A site built mostly from β-strands poses a mixed chemical problem: a binder must cover nonpolar side chains while satisfying the charges and backbone groups among them. The target here, the ATP synthase epsilon chain of Bartonella quintana, presents such a surface to an antibody Fv. Every structure and binding outcome below is computed, not measured.

Target: MENKRVEHFLFELVSPEKLVFSEQVISVVIPSASGALTVMAHHEPLVASIVLGSVRVLTSSGEKLFAVCRGVANITSSGCSLLVEKVVAVEHLSFDVLEQQISQVRATLEGDSDDRISHKVQDFFHQLTNADGVLTEA

Starting Fv: VH: EVQLVQSGAEVKKPGSSVKVSCKASGGTFRTFIISWVRQAPGQGLEWMGGIMPLFGTANYAQKFQGRVTITADESTSTAYMELSSLRSEDTAVYYCARIALIGWALDIWGQGTLVTVSS VL: NFMLTQPHSVSESPGKTVTISCTRSSGSIGSKFVYWYQQRPGSAPTTVIYRNDERASGVPDRFSGSIDSSSNSASLTISGLKTEDEADYYCQSLSDDGSALVFGGGTKLTVL

Structure prediction before any mutation:
């Protein structure tokens, strides 16, 4: 491997109740409304809508996986902050399995009222919390 | 440039309520995270609670749960803090401040609002 | 949850160095970032240090932050003291669940 001081940027993941994650990271893949978006250091400024999906975070010590639902990403040259309505760190599922479960939930949301969409998404996140255990609160 | 401008000083009687406003200029208020912090005369800073206007969700310090209500109005870019059942020990300067989206510090502070509770 | 304890006051002469401590009562000081704020009399606080040791924009490099795991404390160090540094200083961290802001009791710095 070439000598690389791999560039890092600050990534923060925020729910309405708390700061969920805050670390210097190598890259993050977020579920924007227009598709998966990869953010790396010195990314151009961007504001993106976040949809139900997975967040994949690459750190120097490995990869972390989160499930998120709707919110906003604020991307600047100094960092990236995701403000999301729901988030769960997912430790017991592979990316592929999580994406399959997300796809199943999305399929149940088509044609549903706003109230039913909210309850189905809430139930999904509750199930992820129970199945994967509780997020480690710092 | 982002600024937070608060409503003026108030004198209140015990048992009444006060509602302090915090108007933002600049930036995108919808994605702000606004905290309320008070400081009694000669005392330290005390976090009361905060709000994310994007979701309309407020959270509160346990000490103030049940007495404080924090809200936001996106159409006027204004956050509000209402403290009820006032006592003399609620005499303080009340600050609003924005939590930075990146870095998580309180990076922008309002000028403060003195609330005096006396008979 | 935990408390952040600061000395009530410190004093030192112009040109000298002062260190203001912030000791966490339970759990590791390193588990949550520490922030430092300066408050001059009659003014709102301003940010001095982000995330343990990063200076806020416009803050002179004579201000520095550090963490000491062995004493379970954070420190704000001000070298080359100037009379304009006379102020109250507060440390702040997040609660264990990340939902609340926890402030230290504050330290009054006098520059004699």
């Amino acid at each position: 491997m070439e000598n690389k001081r791999v560039e890092h940027f600050l990534f923060e993941l925020v729910s309405p109740e708390k700061l969920v994650f805050s670390e210097q990271v190598i890259s993050v893949v977020i579920p924007s409304a227009s598709g998966a978006l990869t953010v790396m250091a010195h990314h151009e400024p961007l504001v993106a809508s976040i949809v139900l999906g997975s967040v994949r975070v690459l750190t120097s010590s490995g990869e972390k996986l989160f499930a998120v639902c709707r919110g906003v990403a604020n991307i600047t040259s100094s960092g990236c902050s995701l403000l999301v309505e729901k988030v769960v760190a997912v430790e017991h599922l592979s990316f592929d399995v999580l994406e399959q479960q997300i796809s199943q939930v999305r399929a149940t949301l088509e044609g549903d009222s706003d109230d039913r969409i909210s309850h189905k998404v809430q139930d999904f996140f509750h199930q992820l919390t129970n199945a994967d255990g509780v997020l480690t609160e710092a | 440039e982002v600024q937070l401008v608060q409503s003026g000083a108030e004198v209140k009687k015990p048992g009444s309520s006060v509602k302090v406003s915090c108007k933002a200029s600049g930036g995108t208020f919808r994605t702000f995270i606004i905290s309320w912090v008070r400081q009694a005369p000669g005392q330290g800073l005390e976090w009361m609670g905060g709000i994310m206007p994007l979701f309309g969700t407020a959270n509160y310090a346990q000490k103030f749960q049940g007495r404080v209500t924090i809200t936001a109005d996106e159409s006027t870019s204004t956050a509000y803090m209402e403290l009820s059942s006032l006592r003399s020990e609620d005499t303080a300067v009340y600050y609003c401040a924005r939590i930075a989206l990146i870095g998580w510090a309180l990076d922008i502070w309002g000028q403060g609002t003195l609330v005096t509770v006396s008979s | 949850n935990f408390m952040l304890t600061q000395p009530h006051s410190v004093s030192e002469s112009p040109g000298k160095t002062v260190t203001i401590s912030c000791t966490r009562s339970s759990g590791s000081i390193g588990s949550k970032f520490v922030y430092w704020y300066q408050q001059r009399p009659g003014s709102a606080p301003t940010t001095v240090i982000y995330r343990n040791d990063e200076r806020a924009s416009g803050v002179p490099d004579r201000f520095s932050g550090s963490i000491d795991s062995s004493s379970n404390s954070a420190s704000l160090t001000i070298s080359g003291l100037k009379t304009e540094d006379e102020a109250d200083y507060y440390c702040q961290s997040l609660s264990d669940d990340g939902s609340a802001l926890v402030f230290g009791g504050g330290t009054k710095l006098t520059v004699l």

Antibody residues are marked HC (heavy chain) or LC (light chain) and numbered sequentially along each chain; unmarked residues belong to the target. At the start, the HC loops cover Val14, Pro16 and Leu83, LC Arg51 pairs with Glu12, and CDR-L3 meets Leu19. Each design makes one swap in the reference, the best design so far.

## Design 1: LC G98D

For the binder carrying LC G98D, predicted association with the target is slightly favored over the starting Fv. Glycine and aspartate make the same backbone-to-backbone hydrogen bond from CDR-L3 to Leu19, so the contacts do not explain the gain. The swap enters the reference.

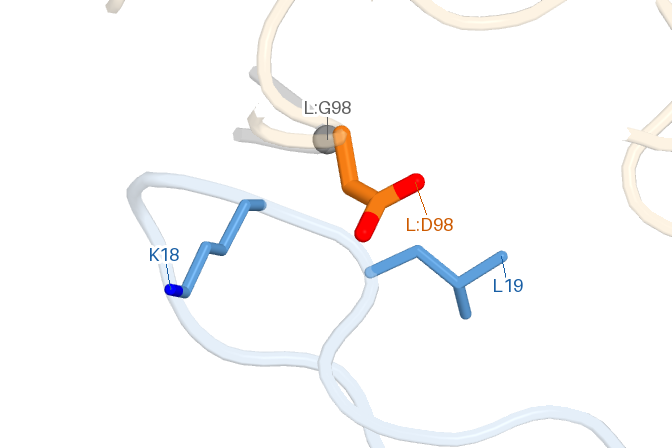
LC G98D beside Lys18 and Leu19, with the old side chain gray, the new one orange and target residues blue. In every panel, a dashed line is a polar contact in that particular model; a bond that most other predictions lack is treated as absent in the text.

## Design 2: HC L101H

With HC L101H, modelled binding gets worse. In CDR-H3, histidine keeps the backbone hydrogen bond to Ser81 and adds a bond to Asn74, but gives up leucine's contact with Leu83. HC Met52 also leaves Leu83, and the Glu12 salt bridge breaks. The new polar bond apparently cannot repay these losses.

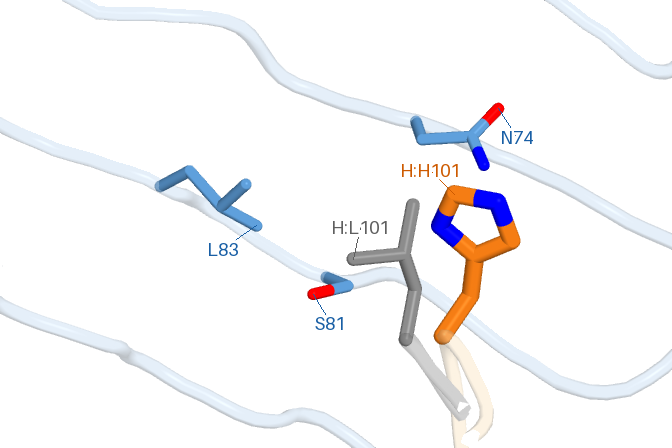
HC L101H with Asn74, Ser81 and Leu83.

## Design 3: HC T31V

HC T31V yields a looser predicted binder. Threonine in CDR-H1 only grazes Val72 and Leu83, whereas valine rests against Val72. That closer nonpolar contact leaves the decline unexplained.

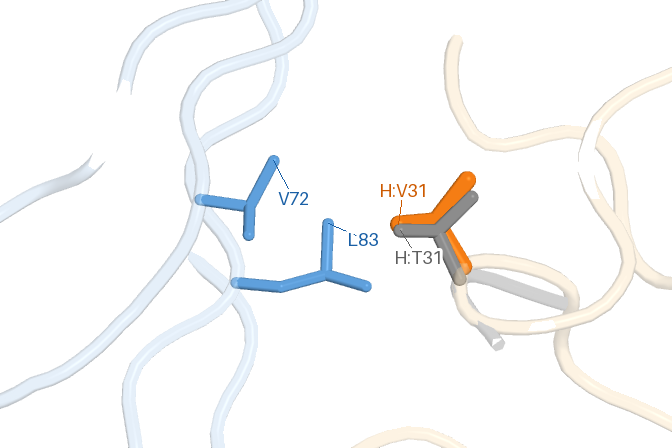
HC T31V with Val72 and Leu83.

## Design 4: LC D97Q

According to the model, LC D97Q likely diminishes binding sharply. Aspartate in CDR-L3 brushes Lys18, and glutamine brushes both Glu17 and Lys18. Elsewhere, HC contacts with Val14, Pro16 and Leu19 are lost, and HC Arg30 approaches the like-charged Arg70. A negative charge near Lys18 may help keep the Fv seated.

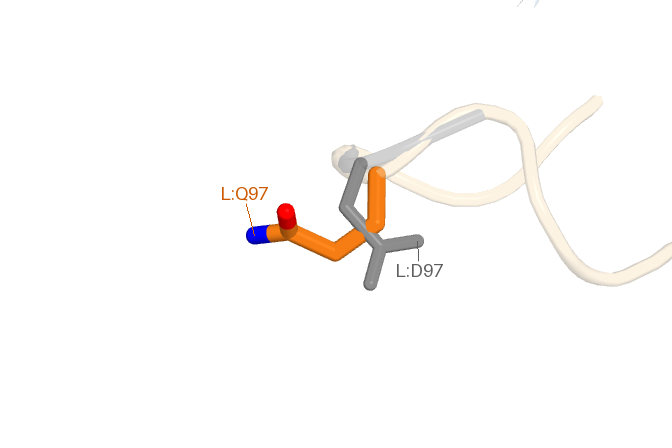
LC D97Q, with the old binder laid onto the new pose and no target residue close enough to draw.

## Design 5: LC F33N

Predicted binding after LC F33N: improved, tentatively. Both side chains at this CDR-L1 position only skim Ser22, so the contacts offer no explanation. A small polar group may suit the rim better than a ring with little to cover. The swap is carried forward.

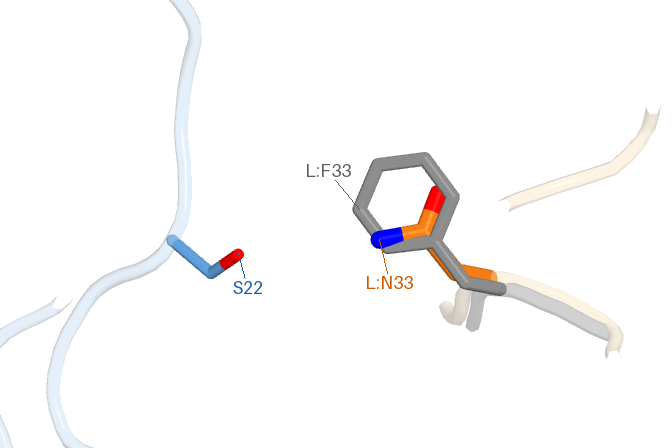
LC F33N beside Ser22.

## Design 6: HC M52L

The modelled complex bearing HC M52L is likely looser than the reference. Methionine in CDR-H2 lies across Val14, Pro16 and Leu83, while leucine makes only glancing contact with Ser15, Pro16 and Leu83. A flexible, unbranched chain seems to fit this patch better.

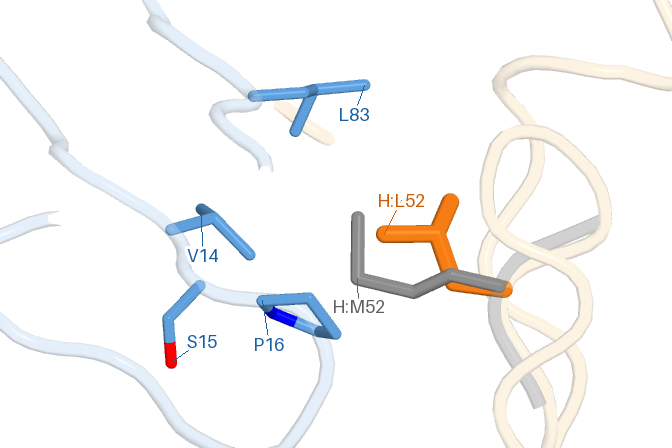
HC M52L with Val14, Ser15, Pro16 and Leu83.

## Design 7: HC L54I

For the binder carrying HC L54I, computed association is on par with the reference. Isoleucine keeps this CDR-H2 position against Val72 but lets go of Leu83, suggesting that the latter contact is dispensable here. Leucine stays.

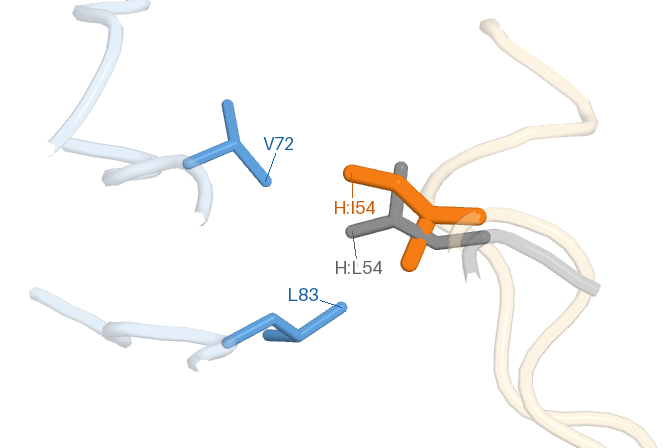
HC L54I with Val72 and Leu83.

## Design 8: HC F55Y

When it comes to HC F55Y, predicted binding gets worse. The CDR-H2 ring still covers Pro16, Leu83, Val84 and Glu85, and tyrosine adds hydrogen bonds to the backbones of Arg70, Leu83 and Glu85. However, HC Met52 loses Val14, HC Leu54 loses Val72 and HC Leu101 loses Asn74. Accommodating the hydroxyl may cost more in neighboring packing than its bonds return.

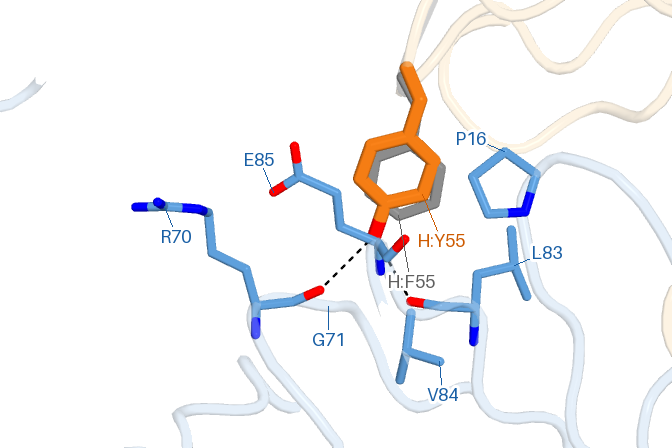
HC F55Y with Pro16, Arg70, Gly71, Leu83, Val84 and Glu85.

## Design 9: HC W104F

HC W104F yields a tighter predicted binder. Phenylalanine in CDR-H3 covers Val14 and Leu19 as tryptophan does, while HC Met52 gains Ser15 and HC Ile102 loses Leu10. The smaller ring may settle more easily on the same nonpolar patch. This design becomes the reference.

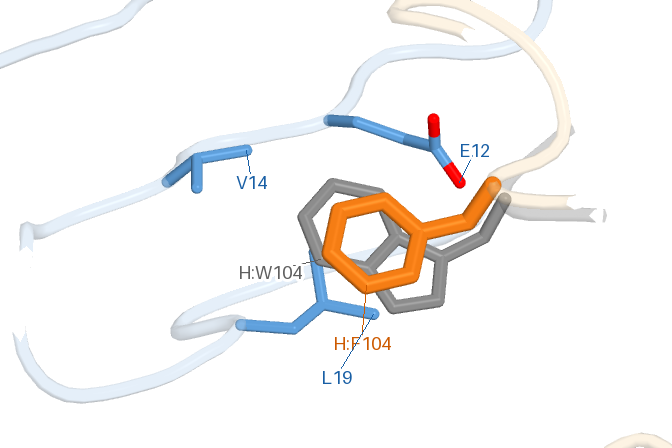
HC W104F with Glu12, Val14 and Leu19.

## Design 10: LC S99K

By the model's account, LC S99K likely weakens binding greatly. Serine in CDR-L3 lightly touches Glu17 and Lys18. Lysine lies against Glu17, but the salt bridge from LC Arg51 to Glu12 and the backbone bond from LC Asp98 to Leu19 both disappear. These losses plausibly outweigh new hydrogen bonds elsewhere to the Pro16 and Ser22 backbones.

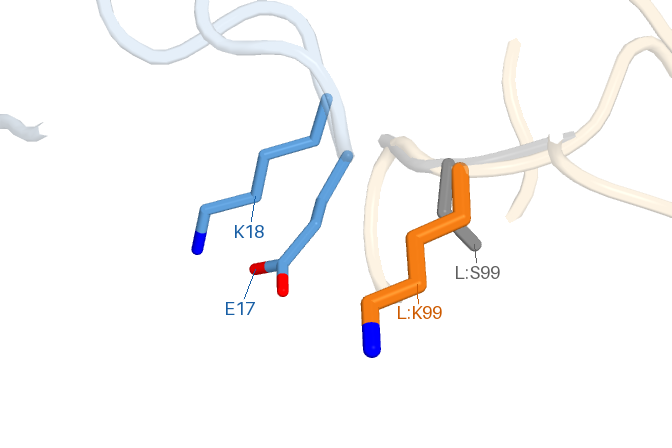
LC S99K with Glu17 and Lys18.

## Design 11: HC T31L

Computed binding after HC T31L: unchanged, tentatively. Threonine already meets Val72 in the current reference, and leucine does the same. Contacts gained elsewhere with Leu10, Glu12 and Leu83 bring no net benefit, so threonine stays.

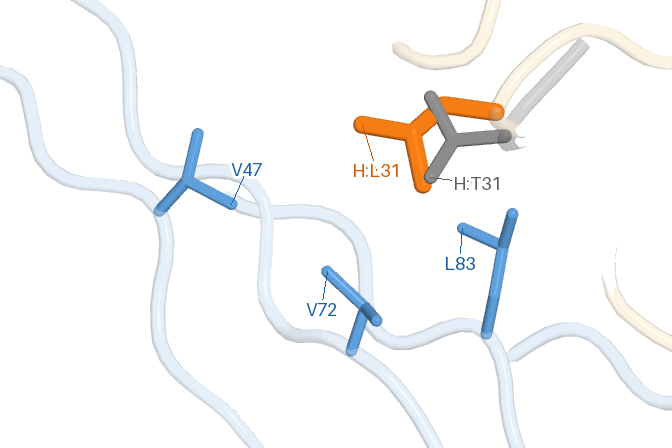
HC T31L with Val47, Val72 and Leu83.

## Design 12: LC S99N

The predicted complex bearing LC S99N is likely far looser than the reference. Asparagine, like serine, only skirts Glu17 and Lys18, so local contacts do not explain the drop. The cause may be a wider shift: HC contacts with Gly71, Val72 and Ser81 are lost, and HC Arg30 again nears Arg70.

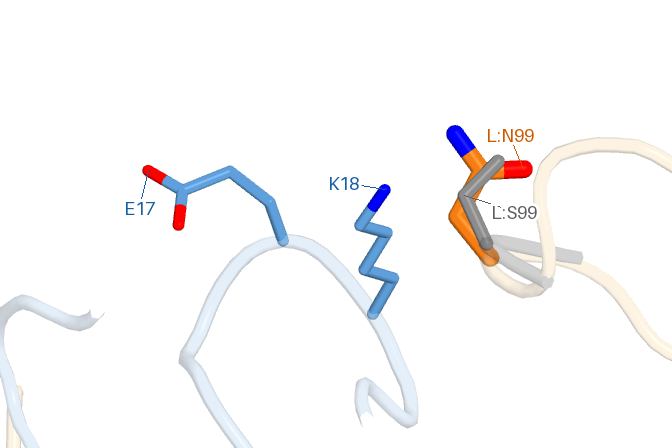
LC S99N with Glu17 and Lys18.

## Design 13: HC L54M

With HC L54M, modelled binding stays where it is. Methionine takes over leucine's contact with Val72, while HC Phe55 loses Gly71. This position appears to accept various medium-sized nonpolar chains, and the reference stands.

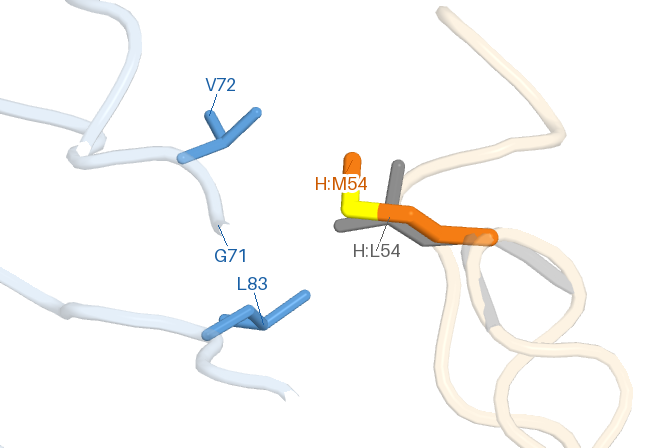
HC L54M with Gly71, Val72 and Leu83.

## Design 14: HC I102F

HC I102F yields a binder predicted to match the reference. The CDR-H3 side chain trades Ser78 for Leu10 and stays over Gly79, Cys80 and Ser81. The loop loses its backbone hydrogen bonds to Ser81 and Glu12 and its contact with Leu83, perhaps cancelling any benefit from the ring. Isoleucine is kept.

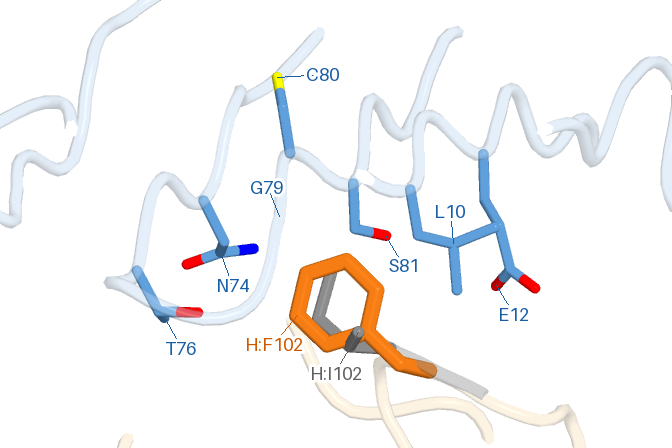
HC I102F with Leu10, Glu12, Asn74, Thr76, Gly79, Cys80 and Ser81.

## Design 15: HC T57L

From what the model says, HC T57L likely has no effect on binding. Leucine in CDR-H2 retains threonine's contact with Pro16 and also reaches Glu85. A nonpolar chain probably gains little beside that charged residue, and the swap is set aside.

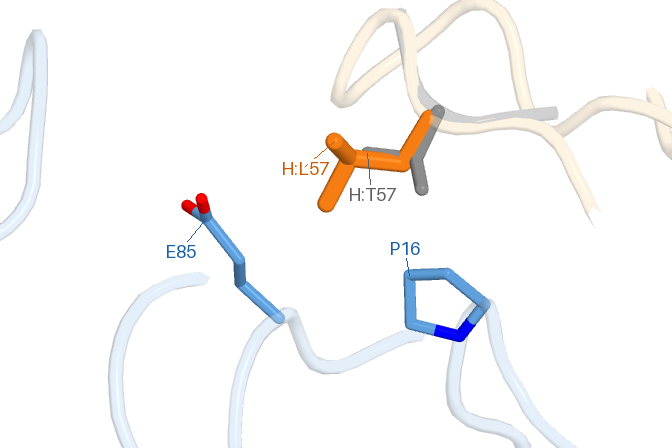
HC T57L with Pro16 and Glu85.

## Design 16: HC T31F

Expected binding after HC T31F: unchanged, tentatively. Phenylalanine keeps Val72 and extends to Val47. As with leucine, extra bulk seems tolerated but unrewarded, so threonine remains.

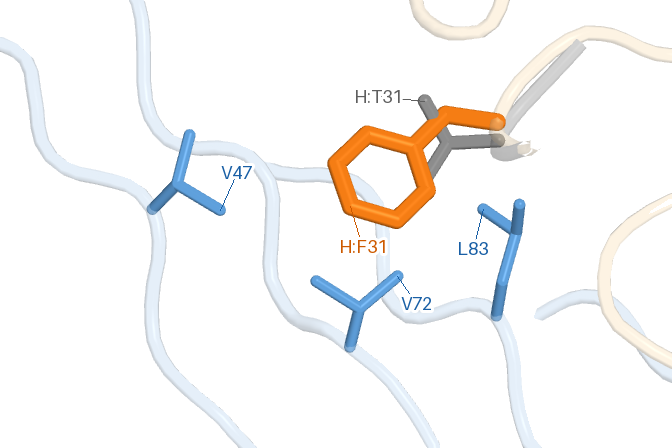
HC T31F with Val47, Val72 and Leu83.

## Design 17: LC R51Y

The computed complex bearing LC R51Y is likely much looser than the reference. Arginine in CDR-L2 lies along Leu10, forms the salt bridge with Glu12 and hydrogen-bonds to Ser22. The tyrosine design cannot be placed reliably on the target, so its contacts are unknown. Losing the charge pair is a plausible cause.

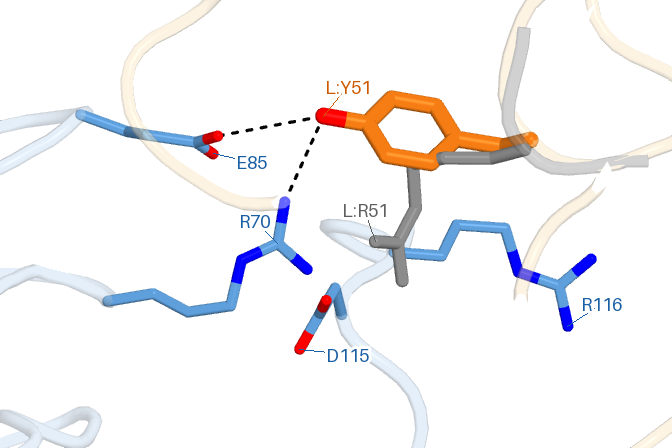
LC R51Y, with the old binder laid onto the new pose and Arg70, Glu85, Asp115 and Arg116 drawn.

## Design 18: HC T28I

For the binder carrying HC T28I, predicted association is level with the reference. Neither residue at this CDR-H1 position touches the target consistently, which fits the neutral result. The swap is not kept.

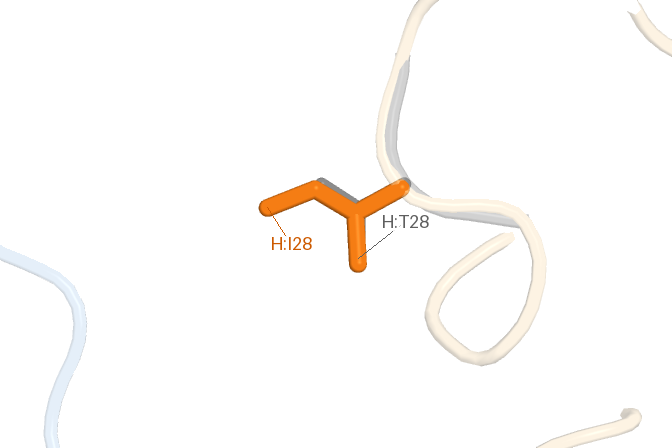
HC T28I, with no target residue close enough to draw.

## Design 19: LC S99L

As for LC S99L, modelled binding holds steady. Where serine hardly reaches the target, leucine lies against Glu17, Lys18 and Leu19 and makes a backbone-to-backbone hydrogen bond with Glu17. Meanwhile HC Met52 loses Val14 and Leu83, and HC Phe55 loses Gly71, which may offset the gains. Serine stays.

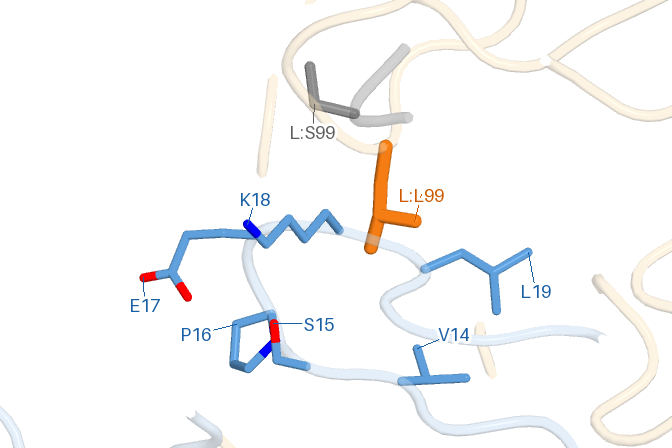
LC S99L with the target stretch from Val14 to Leu19.

## The resulting design

The best design combines LC G98D/F33N with HC W104F. It is predicted to bind far better than the starting Fv, and its interface is modelled with confidence.

Final Fv: VH: EVQLVQSGAEVKKPGSSVKVSCKASGGTFRTFIISWVRQAPGQGLEWMGGIMPLFGTANYAQKFQGRVTITADESTSTAYMELSSLRSEDTAVYYCARIALIGFALDIWGQGTLVTVSS VL: NFMLTQPHSVSESPGKTVTISCTRSSGSIGSKNVYWYQQRPGSAPTTVIYRNDERASGVPDRFSGSIDSSSNSASLTISGLKTEDEADYYCQSLSDDDSALVFGGGTKLTVL

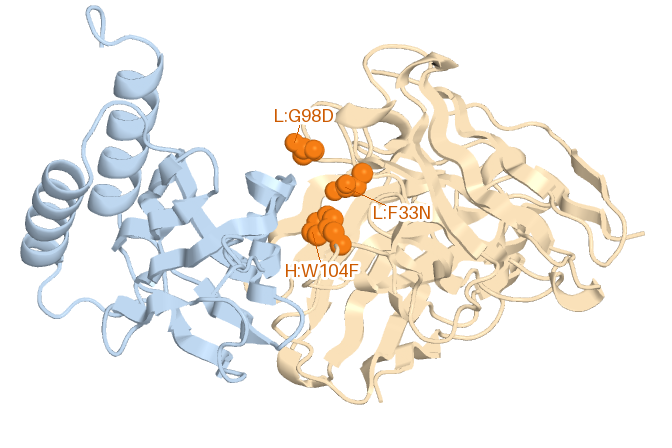
The whole final complex, with the target pale blue, the binder pale orange and side chains that differ from the start as orange spheres.

## What this target wants

The predictions favor a closely fitted nonpolar cover over Val14, Pro16, Leu19 and Leu83: flexible methionine at HC 52, phenylalanine at HC 55 and HC 104, and leucine at HC 101. Around it, they favor LC Arg51 opposite Glu12, with backbone hydrogen bonds from CDR-H3 to Glu12 and Ser81 and from CDR-L3 to Leu19. At the rim, the preferred residues are small and polar or acidic: LC Asn33, LC Asp97 and, slightly, LC Asp98. Serine and leucine serve equally at LC 99.

The nonpolar swaps tried at HC 28, 54, 57 and 102 bring no predicted gain, and HC 31 tolerates leucine or phenylalanine although valine fares worse. The predictions disfavor leucine at HC 52 and the polar rings tried at HC 55 and HC 101, despite their added hydrogen bonds. They weigh most heavily against tyrosine at LC 51, glutamine at LC 97, and lysine or asparagine at LC 99, so even a residue that scarcely meets the target can be costly to change.